# Reading the interface between a minibinder and a BrnT family toxin

The starting design is a helical minibinder of 76 residues that lays its first helix across a BrnT family toxin from Actinomycetes. All structures and outcomes here are computed rather than measured, with each mutation judged by its effect on the predicted interface.

Target sequence: MHCVCNTLLLVHSEIYWTERSEEHIARHGVDPEEVEDVVFCRPHWFSDGRQGTTLCHGVTRAGRYLLVVLAESAVVPSAWYCATARDMTAAERRLFLKRTS

Starting binder: SIRKEIADVAFMLADQPQIAARNLGMPELNPLFDQFSRAYHAVRAARTEDEEERPFDEAMATLDEIQRRLEEALAQ

Backbone model:
């Protein structure tokens, strides 16, 4: 169940997870629930990424600052696919806080 | 490095065309997926940014070809 905060403007209502995408983010110490917090709950900031991806900078409920890299799911209509997720750098966090404050 | 980060994302994104190729019954694309995997791992193994360039370009071009083949198949 994803957080219901401020999803009114999103085309995407869920993230399609695979064993591979869950394993990949686990290498960065990130779990799917943290990614869903960032994507579906404020504060967050979306921008265009490389390779046709969408970047989401946001904060988990536990206060962890993440960058999530998303693509359109090829499997589930109107779902994101999570290509990677990691902690923000200090520079990314400073910019994020400035943009979302 | 930037190329390694981009290649990691591309490698993860390649899950989706691989599923599509399987669902469409296109085993003739397997050599292209193998070629992509080899180029990706060469990017990961590179010790300098200069060594990354050729395998990186090959990886991106191979994905472009896979996508082109899939788009043609879906248009039929």

Early in helix 1, the binder's Ile2, Ile6 and Val9 cover a patch formed by target Arg50, Gln51 and Val69. Midway, binder Met12 rests against a target helix, Leu13 meets target Tyr81 and Ala83, and Asp15 pairs with target Arg20. Farther along, binder Gln16 and Ile19 reach the target loop running from Ser73 to Val75.

Each mutant is compared with the parent sequence, meaning the best design up to that point. Residues belong to the binder unless marked as the target's.

## Helix 1 near target Arg50, helix 3 near target Ala74

The first mutant combines I6E and P17L in helix 1. Ile6 lies against target Arg50 and Gln51, while Pro17 has no consistent partner on the target. The calculation strongly favors the pair, and both mutations enter the parent sequence. Glu6 keeps the contact with target Arg50 and adds a salt bridge, whereas Leu17 only grazes target Ala74. Charge pairing is a plausible cause, but so is removing a proline, which lacks the amide hydrogen that helices use for bonding. The two effects cannot be separated here.

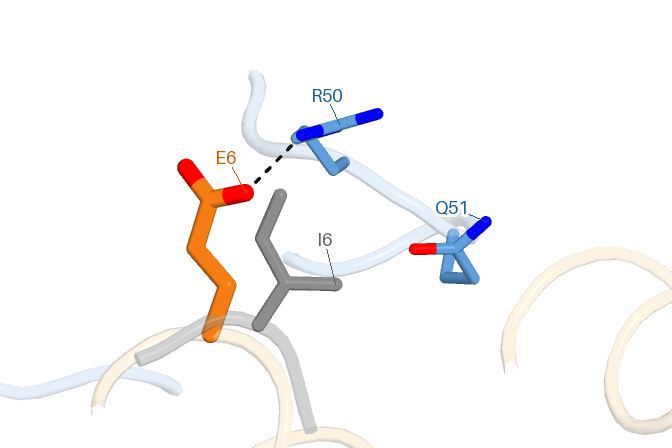
I6E beside target Arg50 and Gln51, with the old side chain in gray, the new one in orange and target residues in blue. Each close-up shows one of several predicted models, with close polar atoms joined by dashes; the discussion ignores those that don't recur across predictions.

L70V shortens a helix 3 leucine that makes no regular contact with the target. This is expected to help greatly, and Val70 is carried forward. The valine merely brushes target Ala74, but on helix 1, Asp15 gains hydrogen bonds to target Thr18 and Tyr81, and Ile19 also reaches that threonine. The benefit may be indirect, with a smaller side chain letting the helices settle differently.

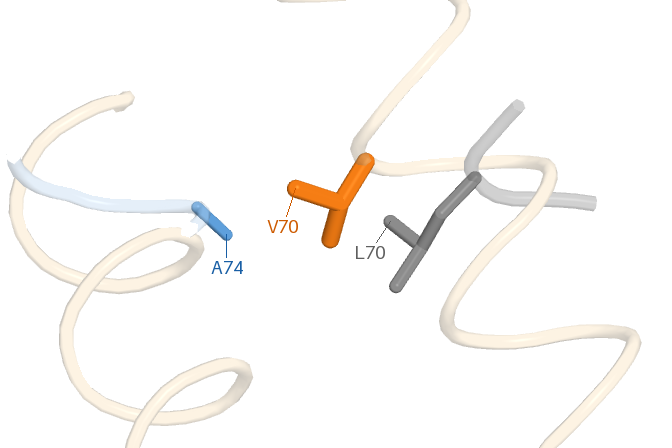
L70V shown with target Ala74.

E6A removes the carboxylate paired with target Arg50, and V70W puts a large ring at the position skimming target Ala74. Together they are strongly disfavored. No reliable binding arrangement emerges, so there are no new contacts to read. A lost salt bridge and crowding by tryptophan are both reasonable suspects.

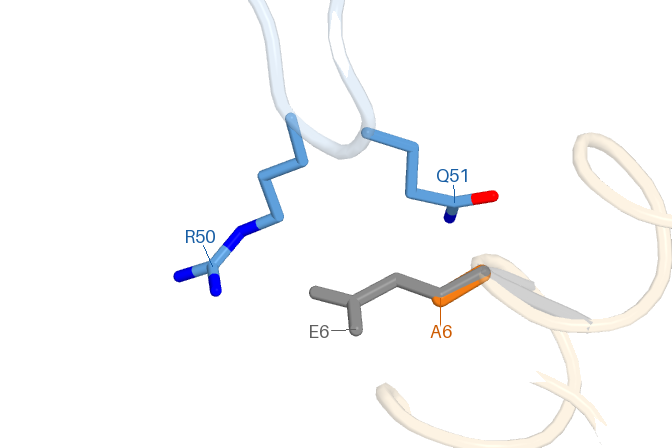
E6A laid onto the parent's pose, with target Arg50 and Gln51.

## Nonpolar contacts at target Thr53 and Ala74

L13K and L74F replace leucines that rest on target Thr53 and Ala74, from helices 1 and 3 respectively. The combination is expected to hurt badly, and the binder can no longer be placed with confidence. Lysine may bring a charge into a sheltered spot, or phenylalanine may be too bulky for its site.

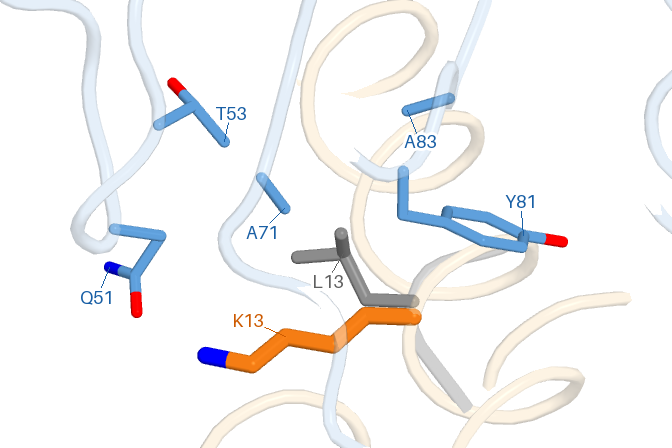
L13K among target Gln51, Thr53, Ala71, Tyr81 and Ala83.

Ala20 on helix 1 and Leu74 both touch target Ala74, and the next mutant changes them with A20M and L74I. The calculation disfavors it by a wide margin. Met20 still meets the target alanine, but Ile74 lets go, and the binder shifts, loosening Glu6 from target Arg50 and Gln51. A long side chain in a gap suited to alanine could force that movement, although the altered branching at position 74 may contribute.

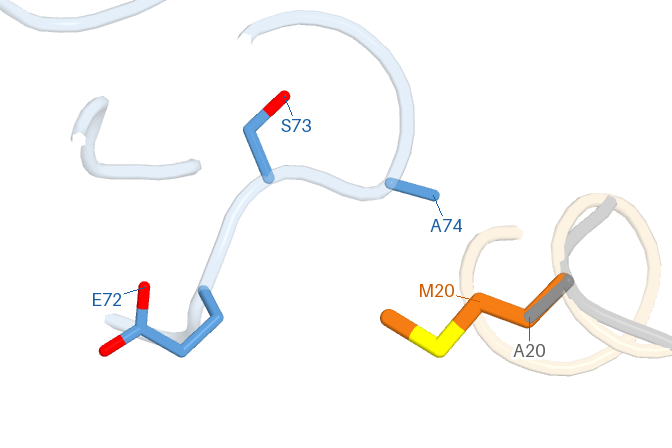
A20M near target Glu72, Ser73 and Ala74, with the old binder laid onto the new pose.

## The contact face of helix 1

E6D shortens the acid that lies along target Arg50, while L63F enlarges a helix 3 residue just within reach of target Gln51. This mutant is disfavored. Asp6 retains the salt bridge but loses both the packing on the arginine and a backbone hydrogen bond to target Gln51, against which Phe63 now sits. Glutamate's length may therefore matter as well as its charge, though the phenylalanine could share the blame.

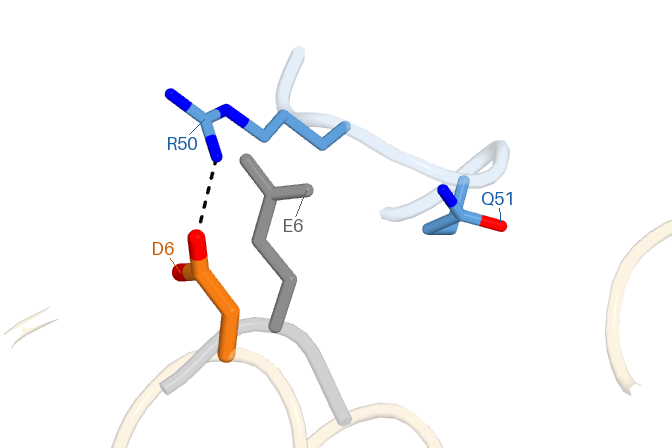
E6D next to target Arg50 and Gln51.

D15S and I19V shrink two residues a helical turn apart. Asp15 hydrogen-bonds to target Thr18 and Tyr81, and Ile19 nestles against target Thr18 and Val75. The pair is expected to hurt considerably. Ser15 bonds to target Arg20 instead, and Val19 makes no lasting contact. The shorter side chains probably lack the reach, and serine also removes a negative charge beside the arginine.

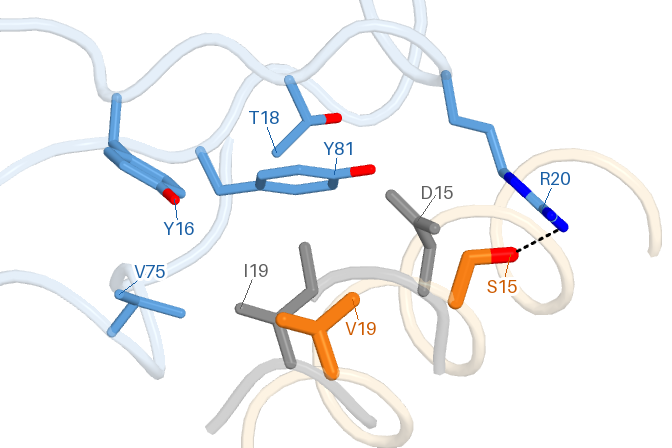
D15S and I19V with target Tyr16, Thr18, Arg20, Val75 and Tyr81.

Next, E6Y replaces the partner of target Arg50, and M12D replaces a methionine lodged among target Arg20, Ser21, His24 and Ala83. The calculation heavily disfavors the result and gives no dependable picture of the complex. Short, charged aspartate is probably a poor substitute for methionine's flexible nonpolar chain, and tyrosine cannot supply the salt bridge.

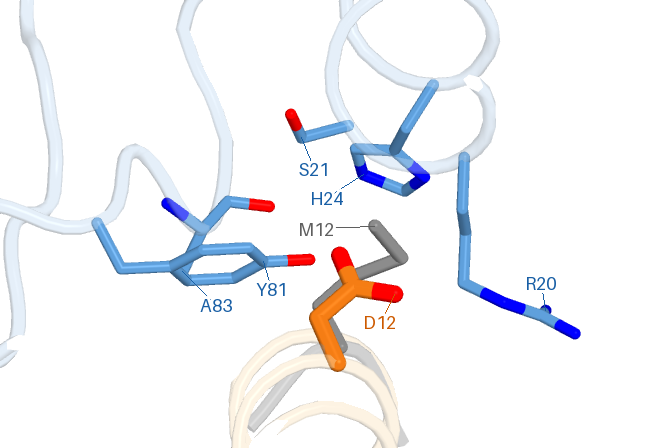
M12D surrounded by target Arg20, Ser21, His24, Tyr81 and Ala83.

E6V changes the same glutamate, this time alongside Q16Y. Gln16 hydrogen-bonds to the backbone of target Glu72 and Ala74 and leans on target Ser73 and Tyr81. These mutations are expected to do substantial harm, and they leave the binder's position uncertain. Tyrosine may be too large to reproduce glutamine's bonds to the loop, but the missing acid at position 6 could also account for the result.

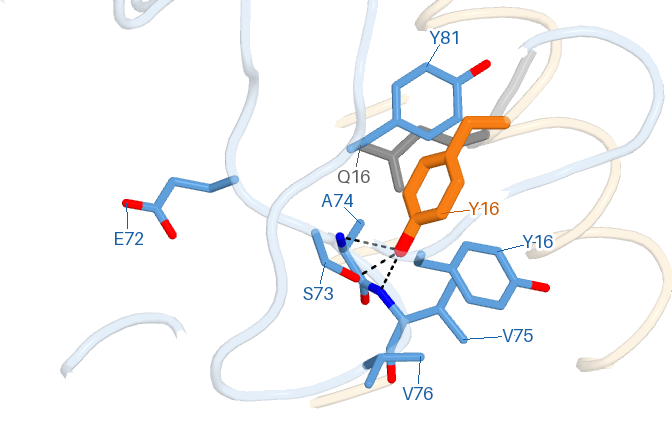
Q16Y with target Tyr16, Tyr81 and the stretch from Glu72 to Val76.

I19E alone puts an acid where isoleucine touches target Thr18 and Val75. The calculation disfavors it. Glu19 stays on the valine but leaves the threonine, and Asp15 loses its hydrogen bonds to target Thr18 and Tyr81. In this setting, glutamate seems to give up nonpolar contact without finding a polar partner.

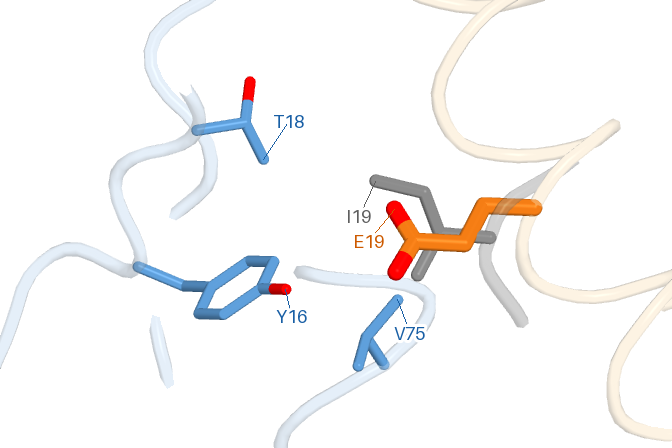
I19E facing target Tyr16, Thr18 and Val75.

The single mutation E6T trades the glutamate at target Arg50 for a short, neutral side chain. It is strongly disfavored. Thr6 hardly reaches the arginine, the binder moves, and Met12 and Asp15 lose some of their contacts. Since nothing else is mutated, this suggests that Glu6 helps hold the whole helix in place.

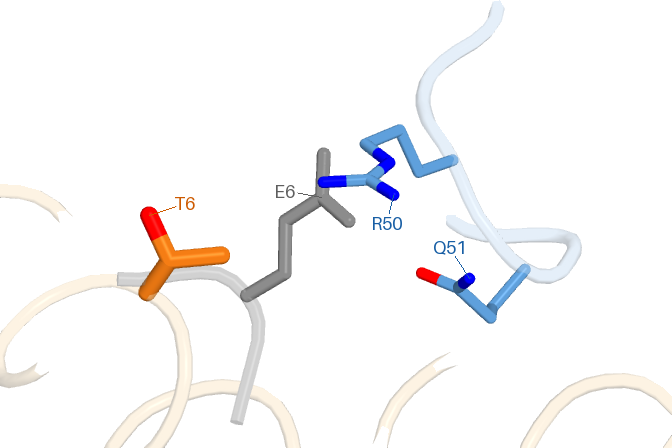
E6T alongside target Arg50 and Gln51.

L13P alters the leucine on target Thr53, while M60S alters a helix 3 methionine lying against target Gln51. The two are expected to hurt severely, and no trustworthy pose remains. Proline probably distorts the middle of helix 1, and serine offers much less packing surface than methionine.

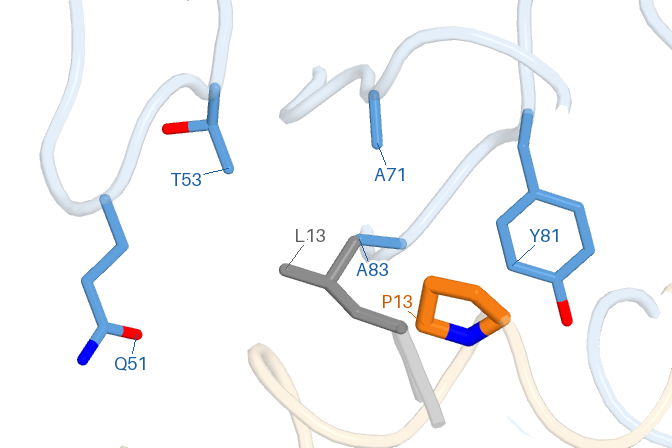
L13P with target Gln51, Thr53, Ala71, Tyr81 and Ala83.

A20V adds bulk to the alanine that sits against target Ala74. The calculation disfavors this sharply. Despite its size, Val20 makes only a glancing contact there, and hydrogen bonds from Glu6, Met12 and Asp15 disappear. Together with the earlier methionine mutant, this suggests that position 20 must stay small for the helix to seat closely.

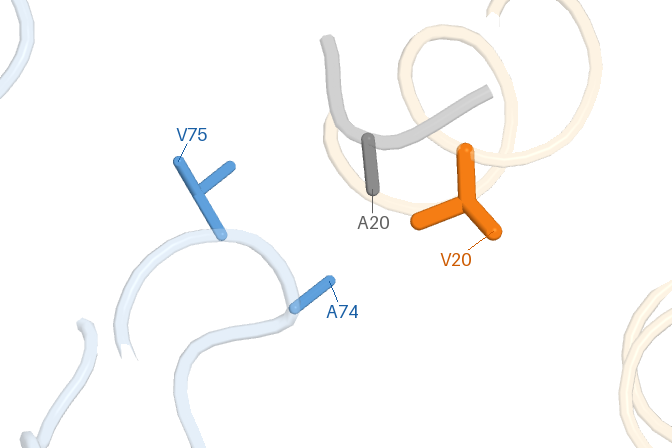
A20V beside target Ala74 and Val75.

With D15P, proline replaces the aspartate that bonds to target Thr18 and Tyr81 and rests on target Arg20. It is expected to hurt a great deal. Pro15 still touches the arginine, but its side chain cannot hydrogen-bond, and Gln16 loses its bond to the backbone of target Glu72. Both the missing carboxylate and strain in the helix are likely contributors.

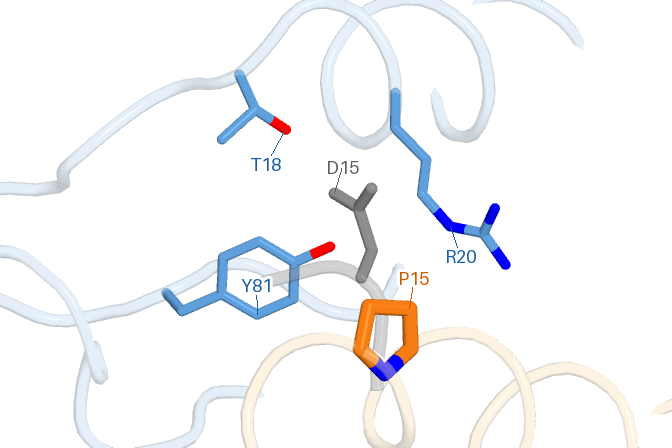
D15P near target Thr18, Arg20 and Tyr81.

E6R reverses the charge facing target Arg50, and L63I reshapes the leucine at the edge of target Gln51. The mutant is disfavored by the calculation. Ile63 makes fuller contact with the glutamine, while Arg6 lies along the target arginine, bringing like charges together. Repulsion is a likely cost. The retained packing might explain why the penalty is milder than with threonine, though L63I could also soften it.

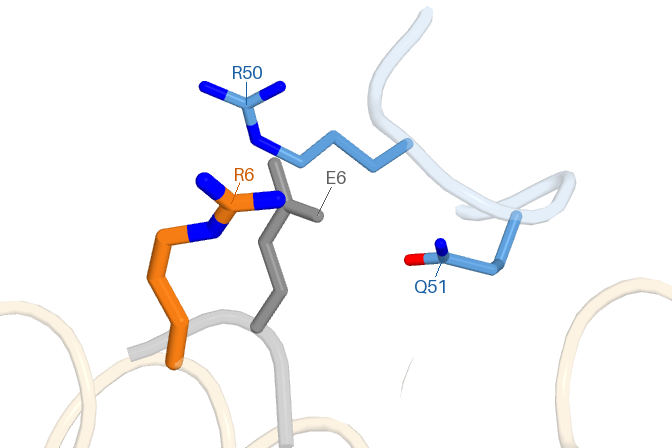
E6R opposite target Arg50 and Gln51.

## Target Tyr16 and the Ser73 to Val75 loop

Q16H is now combined with I19E. In the parent sequence, Gln16 bonds to the backbone of target Glu72 and Ala74, and Ile19 contacts target Thr18 and Val75. The calculation favors this pair, and both mutations are kept. His16 hydrogen-bonds to target Ser73 and the backbone of target Ala74, with its ring among target Tyr16, Val75 and Tyr81. Glu19 now hydrogen-bonds to target Tyr16. Elsewhere, Glu5 gains a salt bridge to target Arg86, while Asp15 gives up its bonds to target Thr18 and Tyr81.

Because I19E alone is disfavored on the same parent, histidine makes the difference, perhaps by positioning the target tyrosine for Glu19. Whether histidine would help without the glutamate is untested.

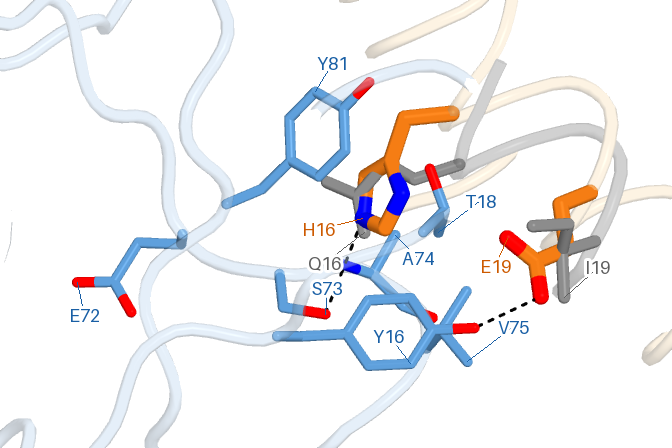
Q16H and I19E with target Tyr16, Thr18, Glu72 to Val75, and Tyr81.

H16L and E19Q revisit these positions, replacing the hydrogen-bond partners of the target loop and target Tyr16. The change is expected to hurt markedly. Leu16 still touches target Tyr16, Ser73 and Tyr81 but forms no hydrogen bonds, Gln19 only skims target Tyr16 and Thr18, and Ala20 leaves target Ala74. Nonpolar contact apparently cannot replace the polar network, although each mutation's share is unknown.

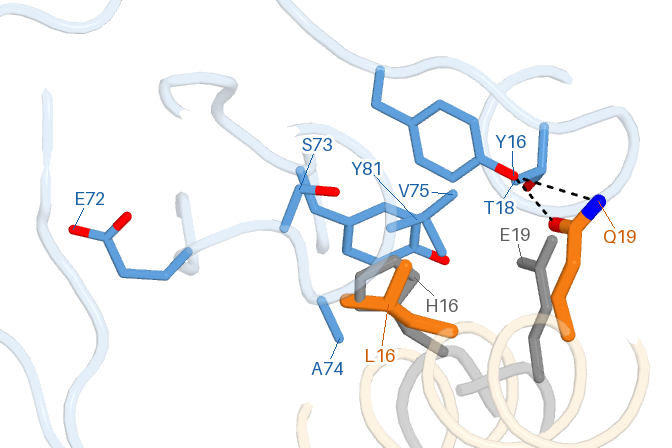
H16L and E19Q with target Tyr16, Thr18, Glu72 to Val75, and Tyr81.

## The interface as a whole

The best design of the series carries I6E, Q16H, P17L, I19E and L70V. It is strongly favored over the start, and its interface is predicted with confidence.

Final binder: SIRKEEADVAFMLADHLQEAARNLGMPELNPLFDQFSRAYHAVRAARTEDEEERPFDEAMATLDEIQRRVEEALAQ

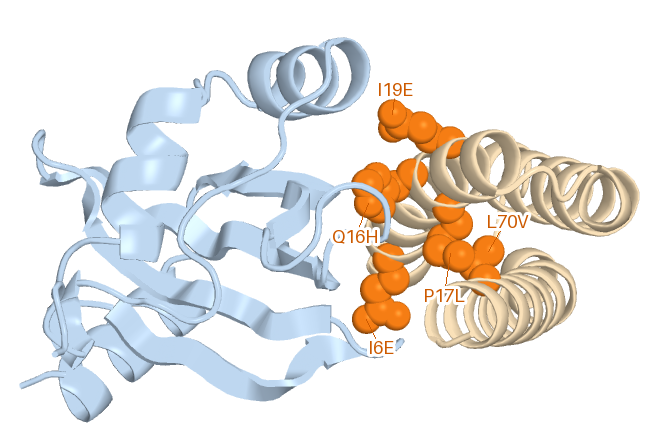
The final complex, with the target in pale blue, the binder in pale orange and side chains that differ from the start as orange spheres.

Against this target, the predictions favor an interface carried by helix 1. Position 6 is best served by glutamate, which both lies along target Arg50 and pairs with its charge, while Glu5 and Asp15 pair with target Arg86 and Arg20. Between these acids, nonpolar Met12 and Leu13 cover the surface around target His24, Thr53 and Ala83, though their replacements appear only in double mutants. At the target loop and target Tyr16, the preferred combination is histidine at 16 with glutamate at 19, followed by a small alanine at 20. Helix 3 lends support through Met60 on target Gln51 and Leu74 on target Ala74, with valine favored over leucine at 70.

The predictions argue against proline within helix 1, a neutral or positive residue at 6, and extra bulk at 20. With less certainty, because the mutations come in pairs, they also discourage charges at 12 and 13, tyrosine or leucine at 16, and large aromatic rings at 70 and 74.